Phe15 places an aromatic ring in a loop of the target, the bacterial molybdopterin synthase sulfur carrier subunit. The site around it includes the helical Arg19, a stretch from Arg59 to Phe66, and the proline-rich tail from Val82 to Ala86. All structures and binding outcomes described here are computed by a model, and none is measured in an experiment.

Target sequence: MTTHGGMLTVRLVLFAQYRELLGDRERSVEVSEGTTPRALLARLSAGNSRLEALQAVVRFLVNSEFVSGEEPLQEGDELAFVPPVAGG

The starting design is a 66-residue helical minibinder: MSVYELAERLLARELLRELGDERRARREARRIIRNYRRGRTEKLTESERDGAIISLIVAAKALAAQ

Its first helix lies against the target's tail and Arg59, while its third runs from the Phe15 loop to the residues around Ser64. Each variant carries one mutation in the binder and is compared with the best design so far.

## Variant I32T

I32T is predicted to underperform the starting design by a wide margin. Ile32, in the binder's second helix, only grazes the target's Val85, yet with threonine the model cannot place the binder confidently. So slight a contact does not explain the loss. A smaller, polar side chain may instead disturb the packing between the binder's helices. The starting design is kept.

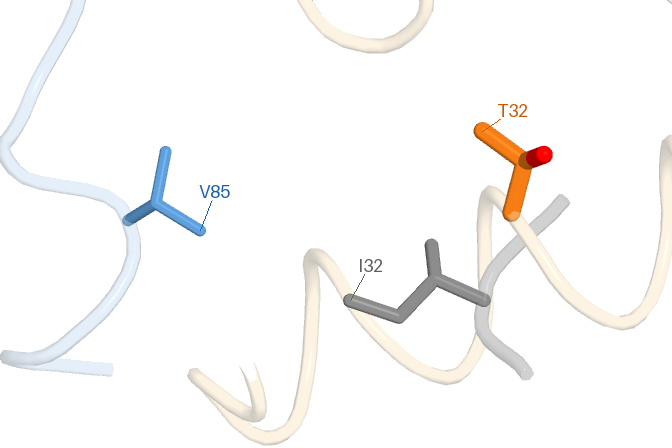
I32T near the target's Val85, with the old side chain in gray, the new one in orange and target residues in blue. These views use one predicted model apiece and draw its polar contacts as dashes; a bond that most other predictions lack is treated as absent in the text.

## Variant I57R

With I57R, predicted binding moves upward. In the third helix, Ile57 rests against the target's Ser64, whereas arginine forms a salt bridge with Glu78 on a target strand. A long, positive side chain appears to suit this polar edge of the site better than a short hydrocarbon. The variant becomes the best design so far.

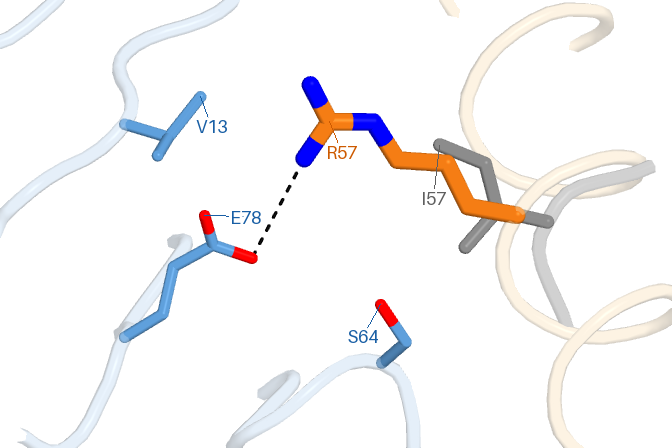
I57R with the target's Val13, Ser64 and Glu78.

## Variant S55F

Once S55F is made, the modelled interaction is about as strong as before. Ser55, in the third helix, has no lasting contact with the target, while phenylalanine packs against its Phe66. The binder's Asp50 also gains packing with the target's Ala16, but its Glu14 loses Phe66 and its Glu18 loses packing with Val85. These gains and losses may cancel, and the mutation is not carried forward.

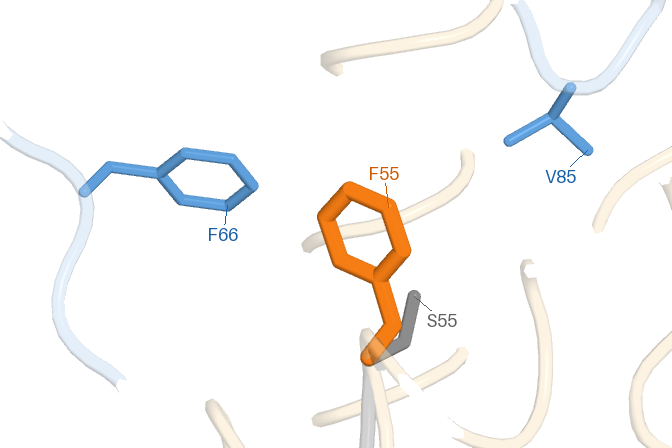
S55F with the target's Phe66 and Val85.

## Variant R17E

The verdict on R17E is reduced predicted binding. The binder's Arg17, in the first helix, lies against the target's Arg59 despite their like charges. Glutamate might seem the natural partner, but it makes no stable contact, and the binder's Glu14 also loses its packing with Phe66. Arginines can stack through their flat ends, and such packing may outweigh the repulsion here. Arg17 stays.

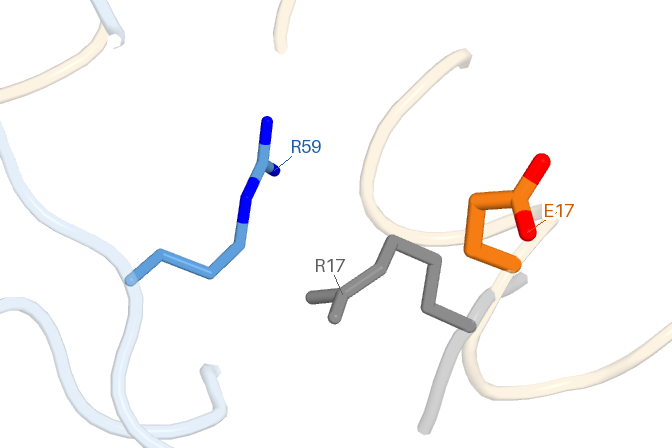
R17E with the target's Arg59.

## Variant D50N

D50N falls far short of the best design so far in predicted binding. Asp50, in the third helix, packs against the target's Phe15, hydrogen-bonds to the backbone of Ala16 and forms a salt bridge with Arg19. Asparagine has nearly the same shape but no charge, and it yields no reliable binding mode. The negative charge therefore seems important, and aspartate is retained.

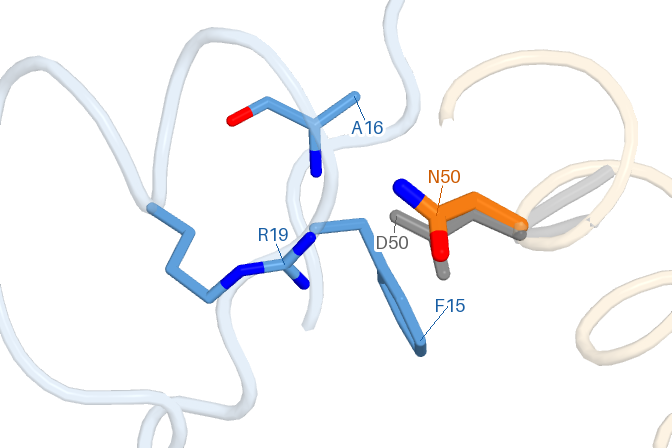
D50N, laid onto the earlier design's pose, with the target's Phe15, Ala16 and Arg19.

## Variant E18P

E18P sends predicted binding sharply downward. Glu18, in the first helix, packs against the target's Pro84 and Val85 and hydrogen-bonds to the backbone of Val85 and Ala86. Proline keeps only a glancing contact with Val85, and the binder's Glu14 and Ser47 lose packing as well. Proline cannot supply those hydrogen bonds and probably distorts the helix too. It is discarded.

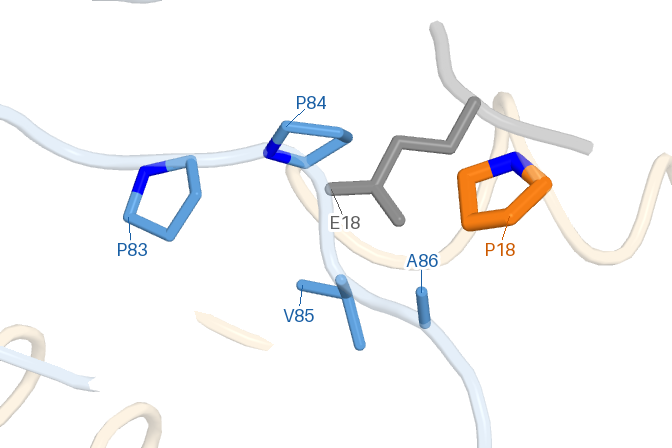
E18P with the target's tail from Pro83 to Ala86.

## Variant E18Q

Once E18Q is made, the predicted interaction is weakened, though less than with proline. Glutamine preserves both backbone hydrogen bonds and the contact with the target's Pro84, losing only the packing with Val85. A plausible reading is that a neutral amide accepts hydrogen bonds from backbone NH groups less strongly than a carboxylate does. Glu18 is kept.

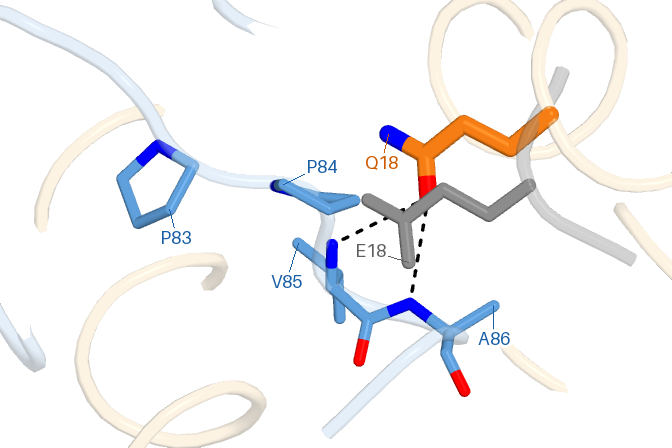
E18Q with the target's Pro83, Pro84, Val85 and Ala86.

## Variant R57E

The verdict on R57E is greatly reduced predicted binding. The mutation removes the third helix's salt bridge to the target's Glu78, and the model no longer settles on a complex. The original isoleucine is tolerated without that bridge, so repulsion between the two glutamates probably adds to the damage. Arg57 remains.

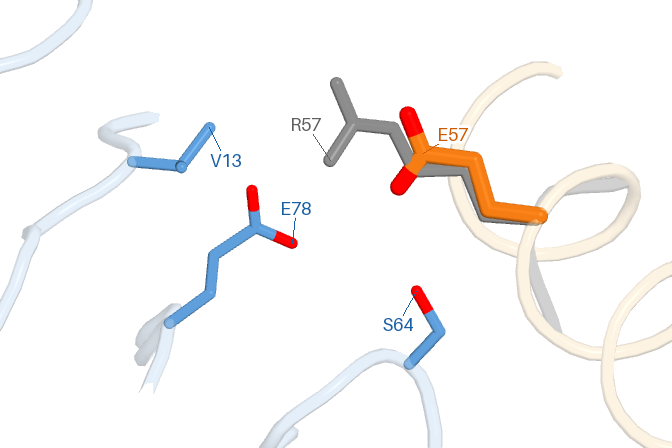
R57E, laid onto the earlier design's pose, with the target's Val13, Ser64 and Glu78.

## Variant D50E

D50E is predicted to perform far below the best design so far. Glutamate keeps the charge that pairs Asp50 with the target's Arg19, yet the binder's placement becomes uncertain. Its extra methylene presumably carries the carboxylate past the spot where it can meet both Arg19 and the Ala16 backbone. Length seems to matter alongside charge, and the variant is dropped.

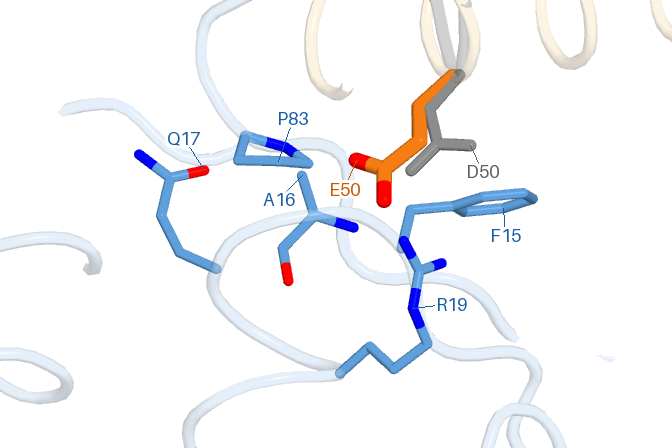
D50E, laid onto the earlier design's pose, with the target's Phe15, Ala16, Gln17, Arg19 and Pro83.

## Variant I54L

With I54L, predicted binding drops steeply. Ile54, in the third helix, packs against the target's Phe15 and Val82, whereas the leucine variant has no dependable pose. The two side chains are equal in size and both hydrophobic, but leucine branches one carbon farther from the backbone. This patch apparently selects for shape, and isoleucine is kept.

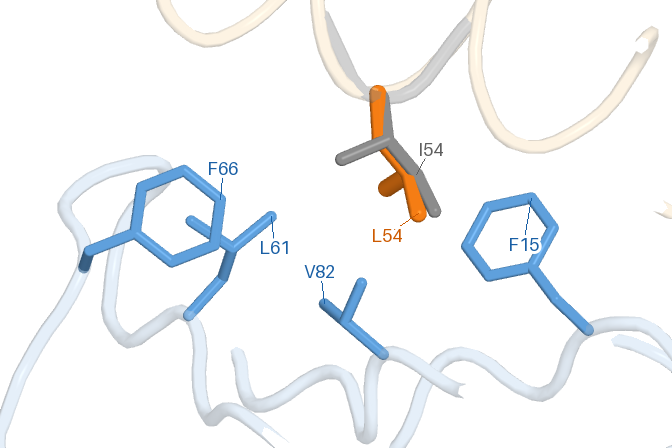
I54L with the target's Phe15, Leu61, Phe66 and Val82.

## Variant E14Q

Once E14Q is made, the predicted interaction is greatly strengthened. Glu14, in the first helix, forms a salt bridge with the target's Arg59 and packs against Phe66. Glutamine gives up both and hydrogen-bonds to the backbone of Pro83, while the binder's Glu18 loses its packing with Val85.

Proline's backbone offers only a carbonyl oxygen, to which an amide can donate a hydrogen bond and a charged carboxylate cannot. That bond, perhaps with the lower cost of burying a neutral group, appears to be worth more than the salt bridge. This variant, which also carries I57R, becomes the best design so far.

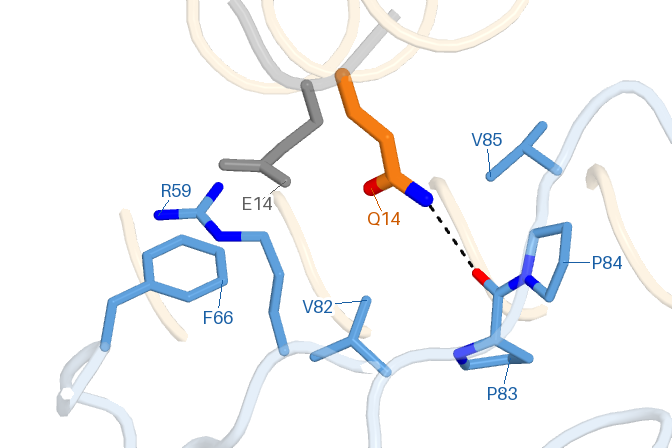
E14Q with the target's Arg59, Phe66 and the tail from Val82 to Val85.

## Variant A62E

The verdict on A62E is essentially unchanged predicted binding. Position 62 lies near the end of the third helix, and neither alanine nor glutamate holds a contact with the target. The added charge probably faces solvent, where it has little effect. The mutation is not adopted.

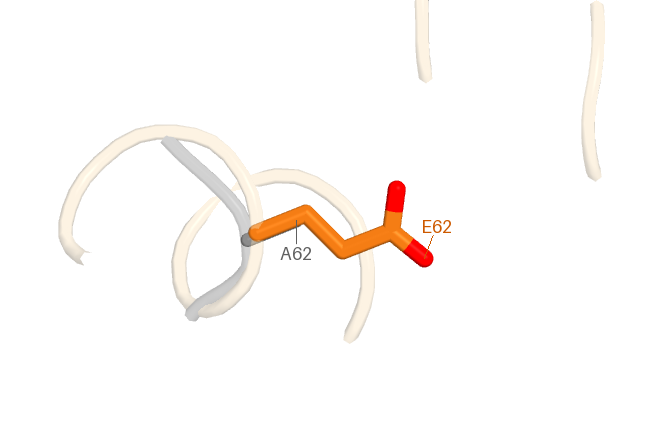
A62E, with no target residue close enough to be drawn.

## Variant E18W

E18W is predicted to underperform the best design so far severely. Tryptophan still touches the target's Pro84 but loses glutamate's hydrogen bonds to the Val85 and Ala86 backbone. Elsewhere in the first helix, Gln14 loses its bond to Pro83, and Leu15 and Leu19 lose contact with Ala86. The bulky ring seems to unseat the target's tail, and the variant is set aside.

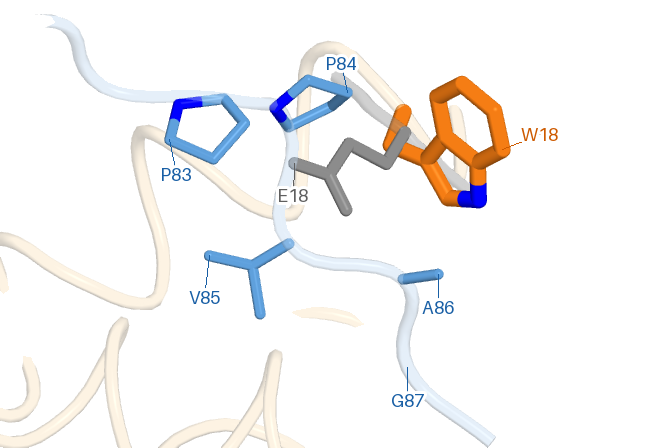
E18W with the target's tail from Pro83 to Gly87.

## Variant D50M

D50M moves predicted binding far downward. In the best design so far, Asp50 packs against the target's Phe15 and Ala16 while making its backbone hydrogen bond and its salt bridge to Arg19. Methionine could in principle supply the packing but cannot replace the polar contacts, which probably explains why no confident complex emerges. Asp50 stays.

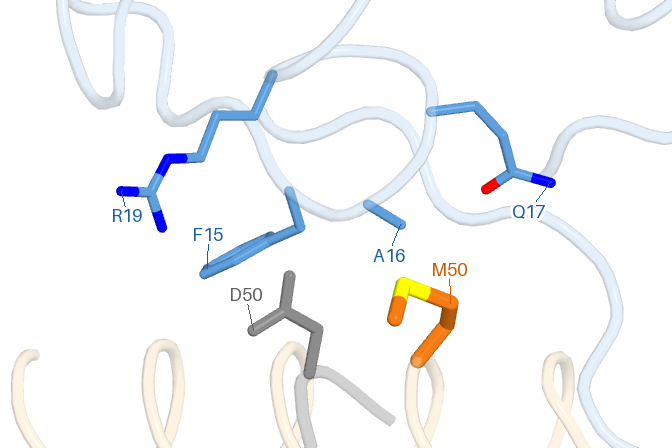
D50M with the target's Phe15, Ala16, Gln17 and Arg19.

## Variant V58P

Once V58P is made, the modelled interaction is badly undermined. Val58 packs against the target's Leu61 and Phe66, and with proline the binding mode is unresolved. Proline lacks the backbone NH needed within a helix, so it may bend the third helix as well as alter this hydrophobic contact. The two effects cannot be separated here, and valine is retained.

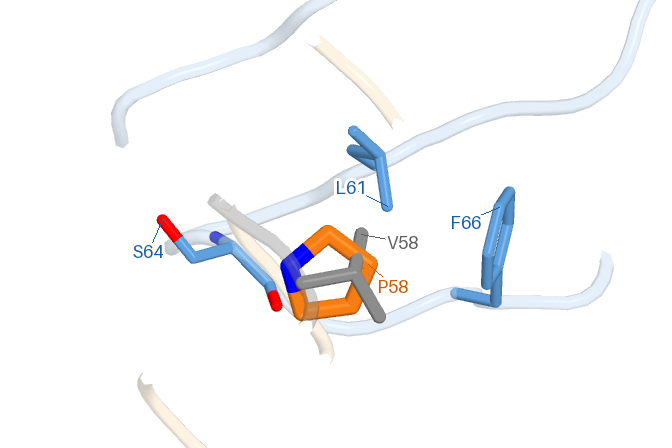
V58P with the target's Leu61, Ser64 and Phe66.

## Variant D50L

The verdict on D50L is much weaker predicted binding. Leucine branches like aspartate and might suit the target's Phe15, but the model finds no trustworthy arrangement for it. As with methionine, a nonpolar group presumably leaves Arg19 and the Ala16 backbone without their partner. The mutation is discarded.

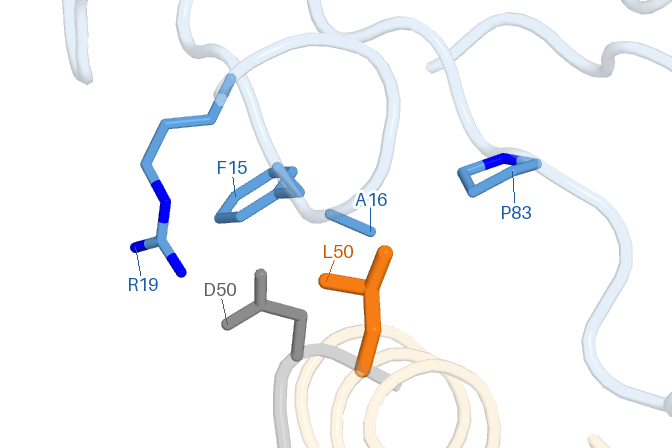
D50L with the target's Phe15, Ala16, Arg19 and Pro83.

## Variant E18L

E18L trails the best design so far by a large margin in predicted binding. Leucine cannot reproduce glutamate's hydrogen bonds to the target's Val85 and Ala86, and the binder is no longer placed with confidence. Although the tail's side chains are hydrophobic, position 18 appears chiefly to serve its polar backbone. Glu18 is kept.

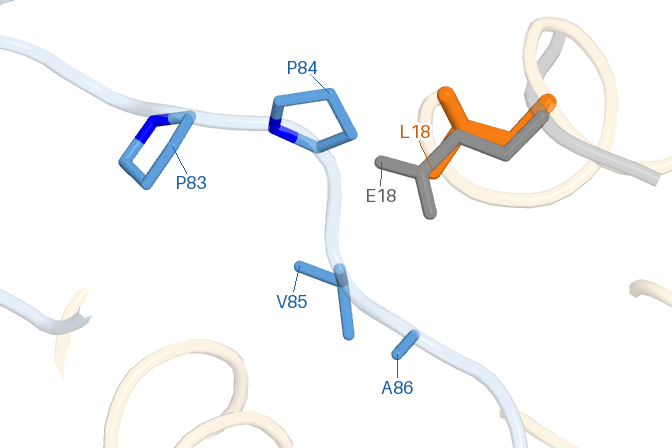
E18L with the target's residues Pro83 to Ala86.

## Variant D50N with Gln14 present

With D50N, now made in the design carrying Gln14, predicted binding again falls steeply. Asp50's contacts with the target's Phe15, Ala16 and Arg19 give way to an uncertain pose. The improvement in the first helix evidently does not make up for the missing charge in the third, and aspartate remains.

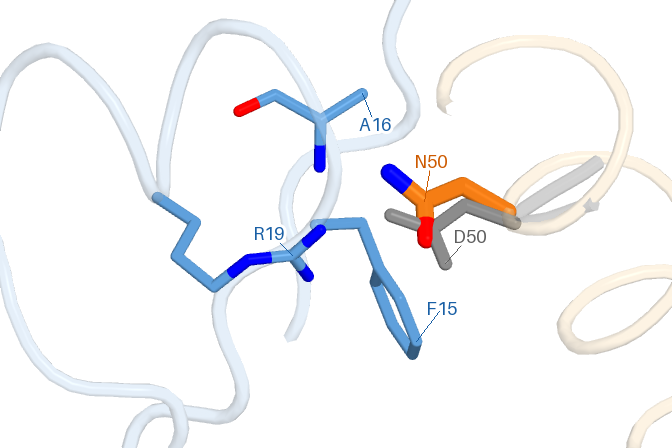
D50N, laid onto the earlier design's pose, beside the target's Phe15, Ala16 and Arg19.

## Variant S47D

Once S47D is made, the predicted interaction is greatly weakened. Serine and aspartate at this third-helix position both pack against the target's Val85. The binder's Glu18 regains packing with Val85, but its Gln14 loses the hydrogen bond to Pro83. A larger, charged group may shift the tail enough to break that bond, although the contacts explain so large a loss only in part. Ser47 is retained.

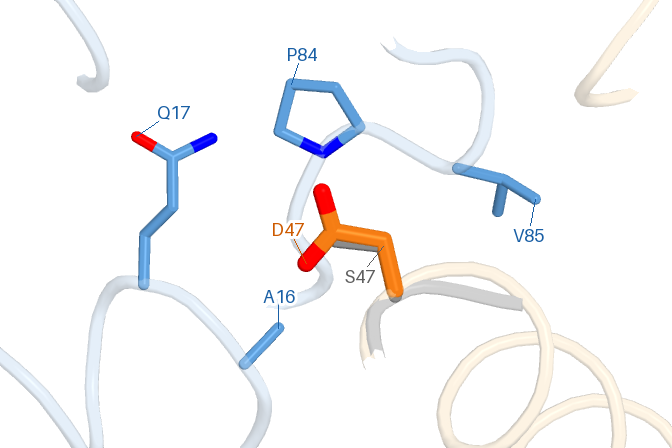
S47D with the target's Ala16, Gln17, Pro84 and Val85.

## What the target favors

The best design overall carries I57R and E14Q. It has a confidently modelled interface and is predicted to bind far better than the starting design.

Final sequence: MSVYELAERLLARQLLRELGDERRARREARRIIRNYRRGRTEKLTESERDGAIISLRVAAKALAAQ

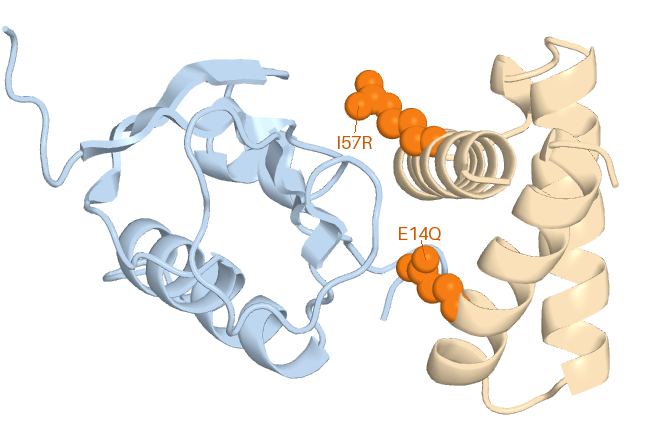
The whole final complex, with the target in pale blue, the binder in pale orange and the side chains that differ from the start as orange spheres.

The predictions favor a binder that satisfies the target's exposed backbone with closely matched polar groups. Aspartate at binder position 50 meets the target's Ala16 and Arg19, and longer, neutral or nonpolar replacements all fare much worse. Along the target's tail, glutamine at 14 supplies a donor for Pro83, while glutamate at 18 supplies acceptors for Val85 and Ala86.

Between these anchors, the model prefers isoleucine at binder position 54 against the target's Phe15 and Val82, and valine at 58 against Leu61 and Phe66. Small, neutral Ser47 suits the space beside Val85. At the edges, arginine is favored at 57, opposite Glu78, and at 17, against Arg59. Ile32 is worth preserving despite its minimal contact, whereas the mutations tried at 55 and 62 bring no predicted gain.

The predictions argue against proline in the binding helices, nonpolar residues at 18 or 50, and negative charge at 14, 17, 47 or 57. They also caution against trusting a mutation because it looks conservative or offers an opposite charge, since on this surface the exact length, branching and hydrogen-bonding role of a side chain appear to count for more.